Engineer: How does a binder grip a surface where greasy side chains lie among charged ones, and where exposed backbone needs hydrogen-bond partners? That is the problem on these helices and loops of a predicted secreted Zn-dependent protease from Mesorhizobium.

The target sequence is: MKSSLRAFALGVLLATPSLSDSAAKVTYSEKTIHYPVSGRTGQEIYAQIARKGPRLTGQRDHKVATTSMTFDVRDIKAGVRGARCVVTGLDVHVSFTYRIPKWTGKGSASVRKAWTAFEAHLWRHEKRHRDIALDYARRVERDILRLKGDARRECAGMVEQAKRQSTSSEAWHQRKQAAFDASWFGDGGQQFKYDRALISAK

The starting nanobody is: EVQLVESGGGLVQAGGSLRLSCAASGSISRILLMGWYRQAPGKQRVVVASIFSDGDTNYSNSVKGRFTISRDNAKNTVYLQMNSLKPEDTAVYYCWLLAANHIFYWGQGTQVTVSS

Structure prediction before any mutation:
């Protein structure tokens, strides 16, 4: 029985720390930045996207939408367990920023339908970038939790070692993100079907 | 790194014709869509015409029947044949493309001036 009549006798303020309270976690936050696109036809809307979309390297190359992310490995705690130093807590936090078009005009039923489908497909793409990044963050969490130090060294340098470890799988993450985009925009993907449907809607 | 180079702009009398060309070069993914925008003095940049890799075309109403877009996929080149030119066609004409990596690329533009 979980009852707890005796819990009051312990004199504890009711929050008992558990090992899971000091364990690792992955957290994230999301921010959306819309760029407005006008127009009454799909061709006009798409022209605005092509001009106003996020820039990459120069003034003449644009994307339709982007997912930007930053990783912050924070609250790293280390302690002695037996003969070893281990990481006893951390937070792998990922901050996501989406840049995405928002149609501000009015159009025909055909244009509204094509826009709604295009926008939904675009959000599916950006959320997949998010999910891949969260999978990577969980990998970083696991890699840091596997670090071992010698307790005879008093856990010195364990936090710095964890921070160095946090980037060891970055190439894996980049490959996963690139592979996803190659599939999504490739011949077997559906993205250009939505682009064509929007451009053609009147 | 992708470069778009427009050519064929210039000064022409009303009723005349011009042919614009735009060649894409560099490390290009497959090109899905090419087209032309124009920007008249003091106005916003607006769509003129576009052409898909399979040859399907779209035109703005202001140029339909007078302008013809075409492409040469082997040369990664898009053309705009402009007939029956009017003073209101005076603008900087910009080439653009959408590559298969879902990135838009733009040229620097070429001036077209139609005198009355």
């Amino acid at each position: 029985m979980k009852s707890s009549l005796r819990a009051f006798a312990l004199g504890v303020l009711l929050a008992t720390p558990s090992l899971s309270d000091s364990a690792a976690k992955v957290t994230y936050s999301e921010k959306t930045i819309h760029y407005p696109v006008s127009g009454r036809t799909g061709q006009e809307i798409y022209a605005q996207i092509a001009r106003k979309g996020p820039r990459l390297t120069g003034q003449r190359d644009h994307k339709v939408a982007t997912t930007s992310m930053t990783f912050d490995v924070r609250d790293i705690k280390a302690g002695v367990r037996g003969a070893r130093c281990v990481v006893t807590g951390l937070d792998v936090h990922v901050s996501f920023t989406y840049r995405i078009p928002k149609w501000t005009g009015k159009g025909s039923a055909s244009v509204r339908k094509a826009w709604t489908a295009f926008e939904a497909h675009l959000w599916r793409h950006e959320k997949r970038h998010r999910d891949i990044a969260l999978d990577y963050a969980r990998r970083v969490e696991r890699d840091i939790l596997r670090l071992k130090g010698d307790a005879r060294r008093e856990c010195a340098g364990m936090v710095e070692q964890a921070k160095r470890q946090s980037t060891s799988s970055e190439a894996w993450h980049q490959r996963k993100q690139a592979a996803f985009d190659a599939s999504w925009f490739g011949d077997g993907g559906q993205q250009f079907k939505y682009d064509r449907a929007l451009i053609s809607a009147k | 790194e992708v470069q778009l180079v427009e050519s064929g702009g210039g000064l022409v009398q009303a009723g005349g014709s011009l042919r614009l060309s735009c060649a894409a070069s560099g490390s290009i993914s497959r090109i899905l869509l090419m087209g032309w925008y124009r920007q008249a003095p003091g106005k916003q940049r607006v769509v003129v015409a576009s052409i898909f890799s399979d040859g399907d075309t779209n035109y703005s109403n202001s140029v339909k029947g007078r302008f013809t877009i075409s492409r040469d996929n082997a040369k990664n080149t898009v053309y705009l044949q402009m007939n029956s030119l009017k003073p209101e066609d005076t603008a900087v004409y910009y080439c653009w493309l959408l590559a298969a990596n879902h990135i838009f690329y733009w040229g620097q533009g070429t001036q077209v001036t139609v005198s009355s």

Analyst: Every structure and effect here is predicted, with no binding measurements behind it. Numbering runs sequentially along each chain, not by an antibody scheme. The starting nanobody is the current lead.

Engineer: Is binding enhanced by F52Y with H102N?

Analyst: No, it is predicted to be greatly diminished. In the lead, CDR2's Phe52 rests against target Arg196 and Ile199, while CDR3's His102 nestles among target Val64, Phe185 and Gln191 and hydrogen-bonds to Asp195. The edited design cannot be placed reliably, so the cause stays open.

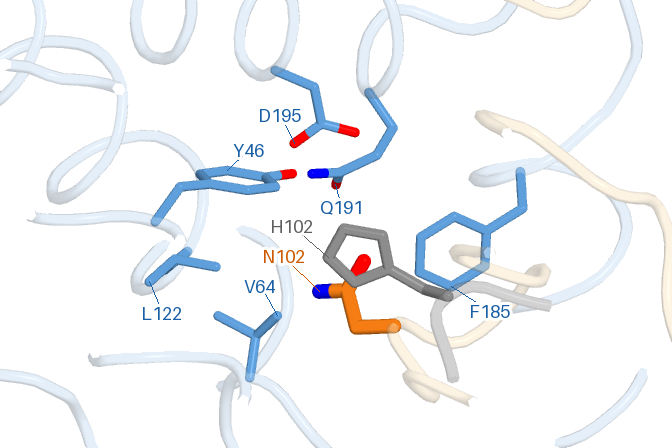
H102N, with the old side chain gray, the new one orange, and target residues including Val64, Phe185 and Asp195 blue. The close-ups each come from a single predicted structure, whose polar contacts are dashed; the description keeps to bonds found in a majority of the models.

Engineer: If F104S and Y105D were made, would binding suffer?

Analyst: Yes, badly, in the model. In CDR3, Ser104 keeps the backbone hydrogen bond to target His62 but gives up the ring's packing against Tyr46, Ala50 and Val64. Asp105 pairs with target Arg60, yet puts negative charge beside Asp61, where the tyrosine lay. Lost packing and repulsion may both contribute.

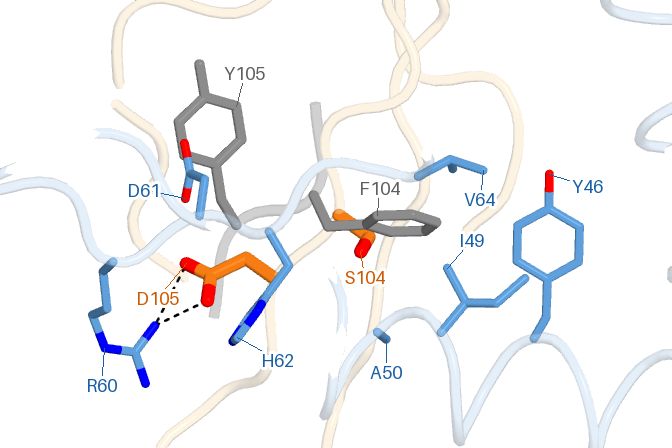
F104S and Y105D with target Tyr46, Ala50, Arg60 and Asp61.

Engineer: Would a design with F52W and H102M beat the current lead?

Analyst: Probably not; it is predicted to fall far short. Trp52 adds contact with target Phe192. Met102 keeps histidine's neighbours but loses the hydrogen bond to target Asp195, a plausible cost, though the edits aren't separated.

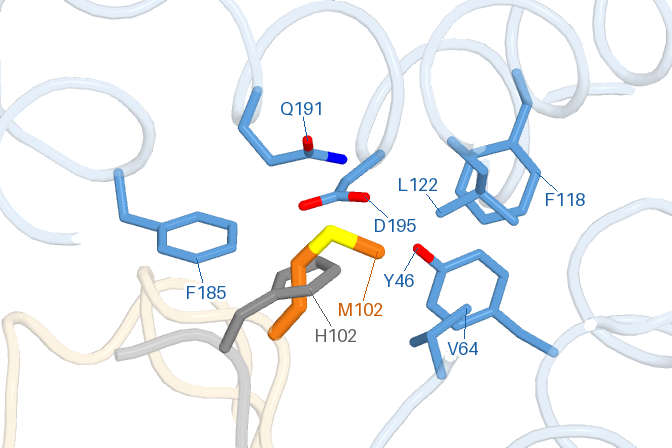
H102M with target Val64, Phe185, Gln191 and Asp195.

Engineer: F104A alone: keep or toss?

Analyst: Toss; predicted binding worsens. Alanine still touches target Ala50 and holds the His62 backbone, but cannot reach Tyr46 or Val64. That suggests the spot needs more nonpolar bulk than a methyl group.

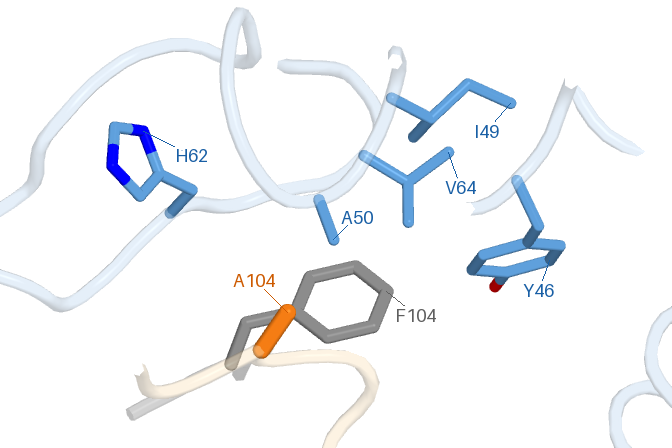
F104A with target Tyr46, Ala50, His62 and Val64.

Engineer: Do L32I and Y105E enhance binding?

Analyst: No, computed binding drops sharply. CDR1's Leu32 normally leans on target Phe192, and binder Tyr105 on target Asp61. Glutamate might repel that aspartate, but there is no dependable new arrangement to inspect.

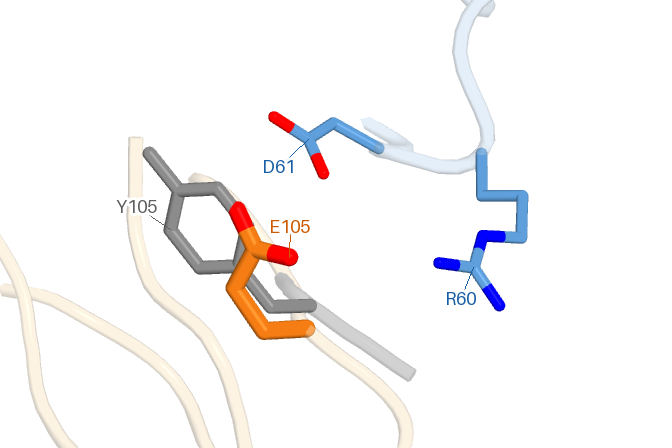
Y105E with target Arg60 and Asp61.

Engineer: Would binding suffer with Y59R?

Analyst: No, it is expected to hold about steady. Tyrosine and arginine at this CDR2 position both merely graze target Gln43, so little seems to be at stake. The lead stays.

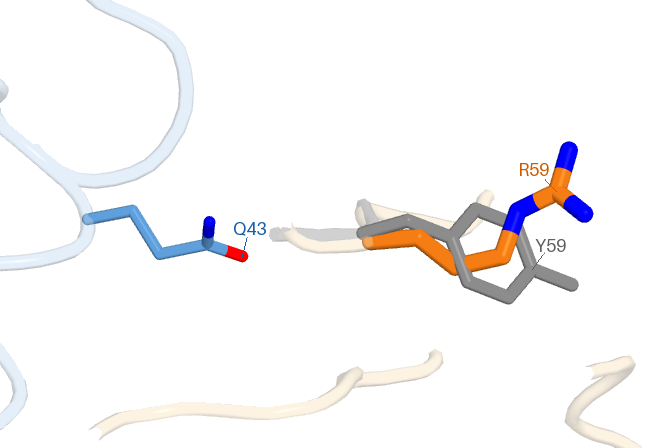
Y59R with target Gln43.

Engineer: Assuming I103E with Y105V were built, would it outdo the lead?

Analyst: Probably not; it is modelled as far weaker. Binder Ile103 lies against target Leu56, Asp61 and Lys63. Glutamate there gains a salt bridge to Lys63 but sits near the negative Asp61. Val105 scarcely reaches that aspartate, and binder Trp106 loses its backbone bond to target Arg60. The new charge pair apparently cannot offset a loosened hold on this loop.

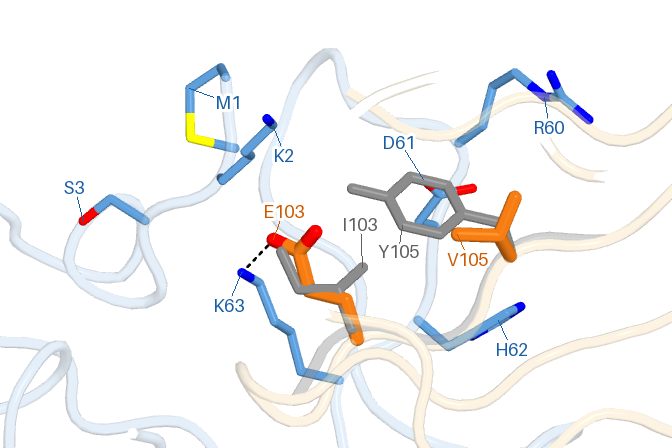
I103E and Y105V with target Arg60, Asp61 and Lys63.

Engineer: Y59E with L98K: keep or toss?

Analyst: Toss; predicted binding is much worse. Position 59 still only brushes target Gln43. In CDR3, Lys98 trades leucine's contact with target Phe192 for Tyr46 and a salt bridge to Asp195. Meanwhile binder His102 loses its own bond to that aspartate, so the lysine may be competing for it.

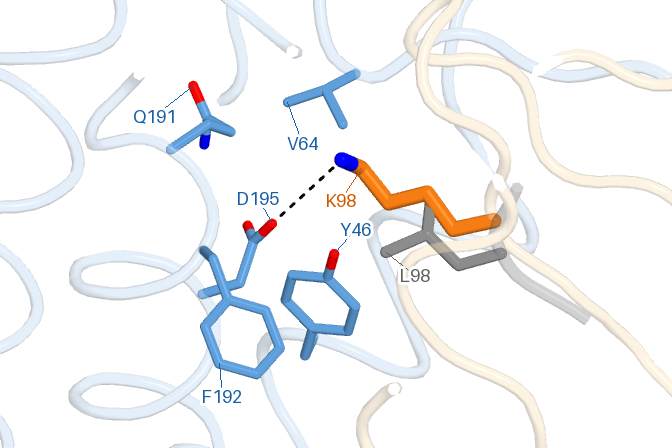
L98K with target Tyr46, Phe192 and Asp195.

Engineer: Is binding enhanced by F104K?

Analyst: No, it is predicted to fall steeply, and no trustworthy placement emerges. Phenylalanine covers target Tyr46, Ala50 and Val64. Lysine there would presumably have to shed water from its charge with little in return.

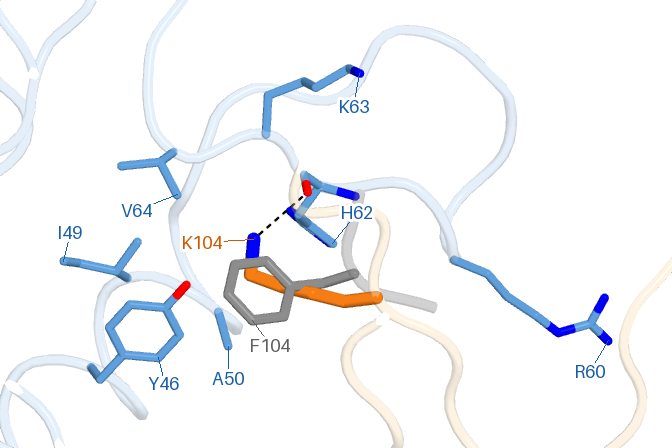
F104K with target Tyr46, Ile49, Ala50 and Val64.

Engineer: If I103L and F104T were made, would binding suffer?

Analyst: Yes, heavily, by prediction. Leu103 retains only Lys63 of isoleucine's target partners. Thr104, like alanine, keeps target Ala50 and His62 while losing Tyr46 and Val64. An underfilled patch fits the result, though either edit could contribute.

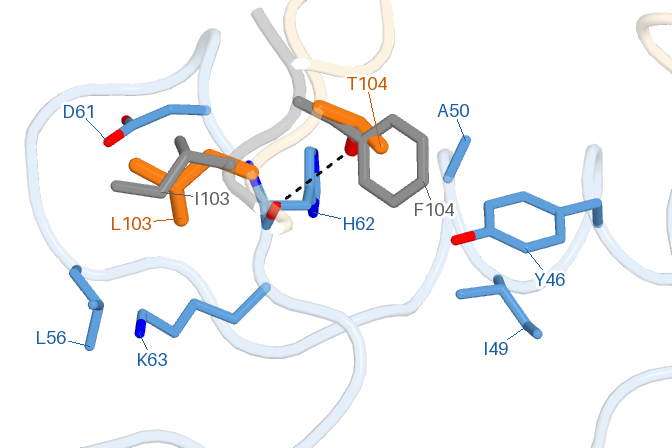
I103L and F104T with target Tyr46, Ala50, Leu56 and Lys63.

Engineer: Would H102R by itself beat the current lead?

Analyst: Probably not; its computed binding is far poorer. Arginine still meets target Val64, Phe185 and Gln191, but hydrogen-bonds to Gln191 instead of Asp195, and forms no salt bridge despite its charge. Histidine's compact ring seems better shaped to pack and reach that aspartate at once.

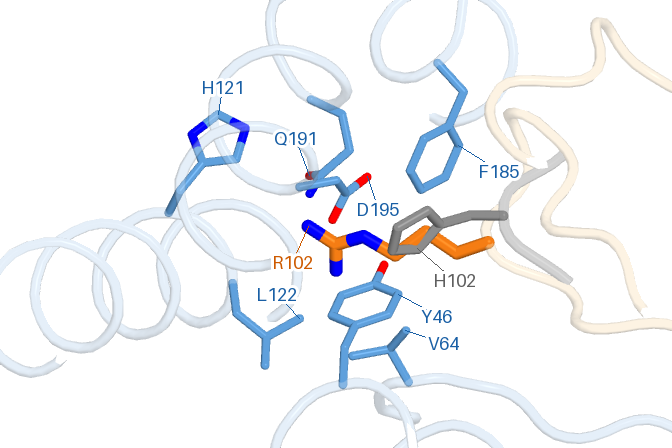
H102R with target Val64, Phe185, Gln191 and Asp195.

Engineer: R30L with N101M: keep or toss?

Analyst: Toss; modelled binding worsens. CDR1's Arg30 forms a salt bridge with target Asp187, whereas leucine just skims Phe185. Binder Asn101 hardly engages, while Met101 contacts target Asp181 and bonds through its backbone to Lys63. Those gains may not repay the lost charge pair.

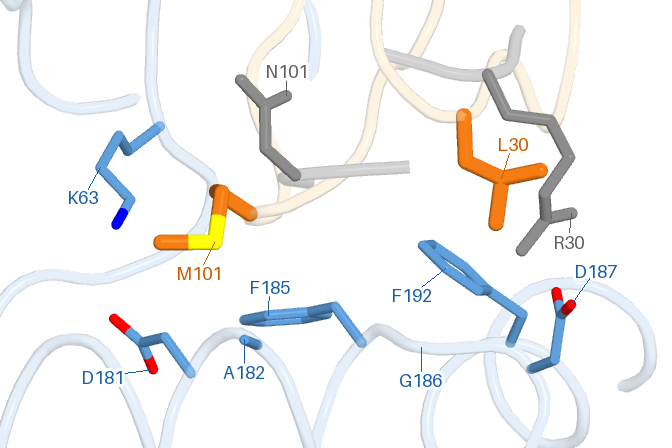
R30L and N101M with target Lys63, Asp181, Phe185 and Asp187.

Engineer: Is binding enhanced by S29G with F104L?

Analyst: Yes, it is predicted to be enhanced, and this design becomes the current lead. Leu104 loses target Val64 but keeps Tyr46, Ala50 and the His62 backbone bond. Binder Tyr37 and Trp96 gain contacts with target Ala50 and Tyr46, respectively. Leucine may supply enough nonpolar bulk while letting its neighbours settle closer. Position 29 has no lasting target contact before or after, but glycine could alter CDR1's flexibility, so neither edit gets sole credit.

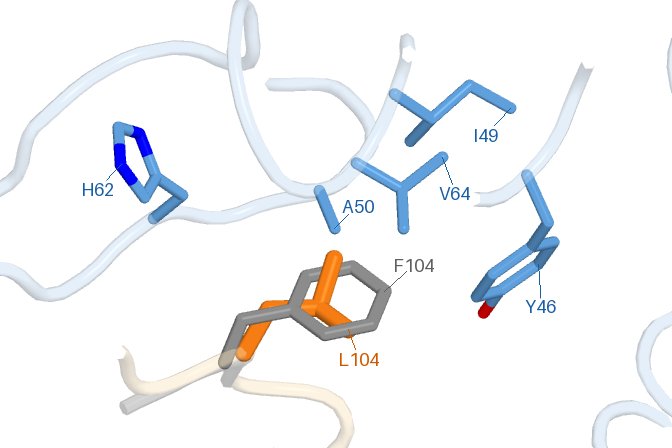
F104L with target Tyr46, Ala50, His62 and Val64.

Engineer: If F52S were added, would binding suffer?

Analyst: No, predicted binding actually improves, so F52S joins the lead. The phenylalanine lies against target Phe192, Arg196 and Ile199, while serine only grazes Gln43 and Ile199. The nanobody shifts, bringing its Arg30, Leu32 and Leu33 against target Phe192, Asp195 and Gln43, respectively, although its Asp56 loses a salt bridge to Arg196. Removing the ring perhaps permits a better overall seating.

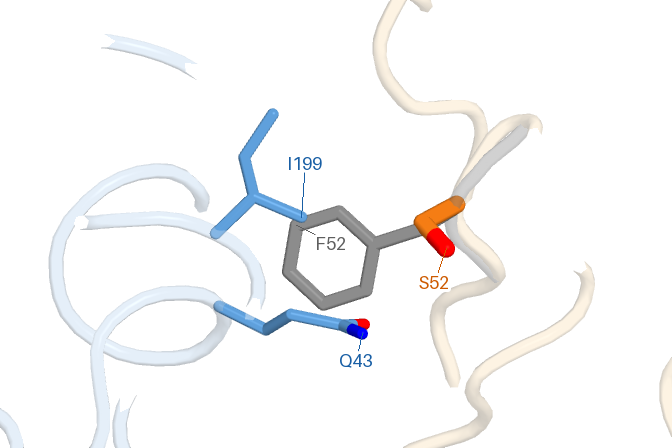
F52S with target Gln43 and Ile199, the old binder overlaid on the new pose.

Engineer: Assuming L32A with S50N were built, would it beat that lead?

Analyst: Probably not; they are predicted to be about even, so the lead stands. Ala32 keeps target Phe192 but lets go of Asp195, and Asn50 loses serine's hydrogen bond to target Gln43. Gains elsewhere, including binder Leu98 against target Asp195, may compensate.

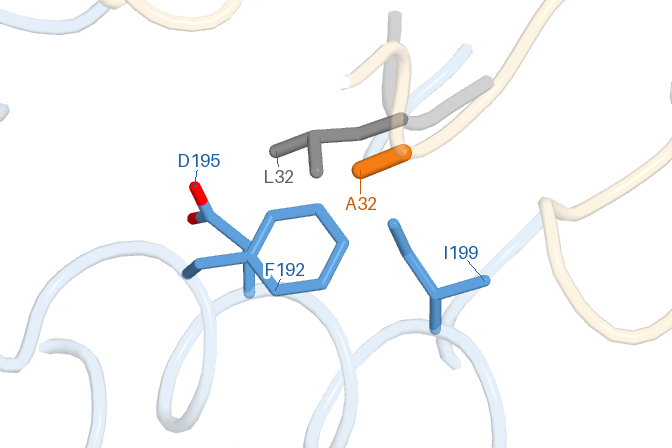
L32A with target Phe192, Asp195 and Ile199.

Engineer: L32W with L33F: keep or toss?

Analyst: Toss; expected binding worsens. Trp32 keeps target Phe192 and exchanges Asp195 for Phe185 and Gln191. Position 33 leaves target Gln43 and Tyr46 for Phe192, Asp195, Arg196 and Ile199, much of the surface that binder Phe52 once covered. The nanobody shifts again, so the added bulk may undo the better seating.

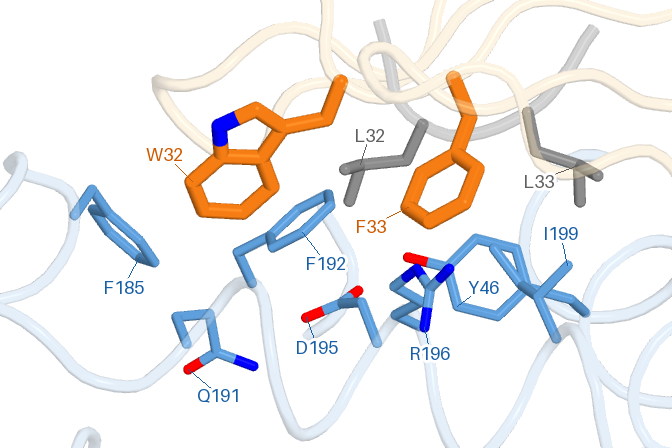
L32W and L33F with target Phe185, Phe192, Arg196 and Ile199.

Engineer: Which design comes out best overall?

Analyst: The one carrying S29G, F52S and F104L. It is predicted to bind far better than the start, with a confidently modelled interface.

Its sequence is: EVQLVESGGGLVQAGGSLRLSCAASGSIGRILLMGWYRQAPGKQRVVVASISSDGDTNYSNSVKGRFTISRDNAKNTVYLQMNSLKPEDTAVYYCWLLAANHILYWGQGTQVTVSS

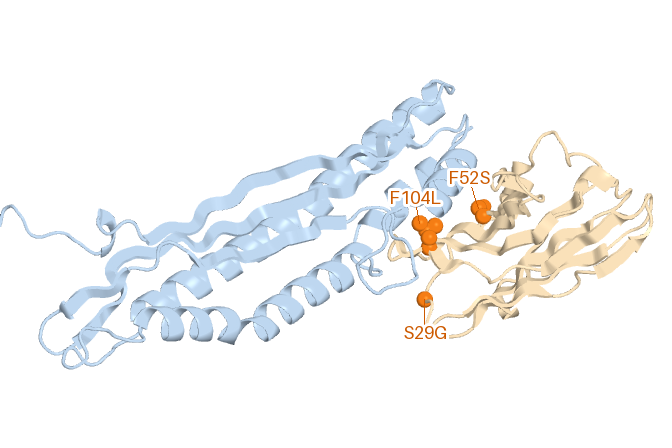
The final complex, with the target pale blue, the binder pale orange and the side chains changed from the start as orange spheres.

Engineer: So what does this target want from a binder?

Analyst: The predictions favor an interface built around CDR3. Keep histidine at 102, packed among target Val64, Phe118 and Phe185 and hydrogen-bonded to Gln191 and Asp195. Give 104 a substantial nonpolar side chain such as leucine, which ends up against target Ile49 and Ala50 with its backbone paired to His62. Retain Ile103 and Tyr105 beside target Asp61. Framework Tyr37 and Trp106 bond to the target backbone at Ala47 and Ala50, though no edit probes them.

They also favor small serine over phenylalanine at binder position 52, with leucines at 32 and 33. Avoid small or charged residues at 104 and arginine at 102. More tentatively, since the evidence comes from paired edits, avoid acids near target Asp61, lysine at binder position 98, and large rings at both 32 and 33.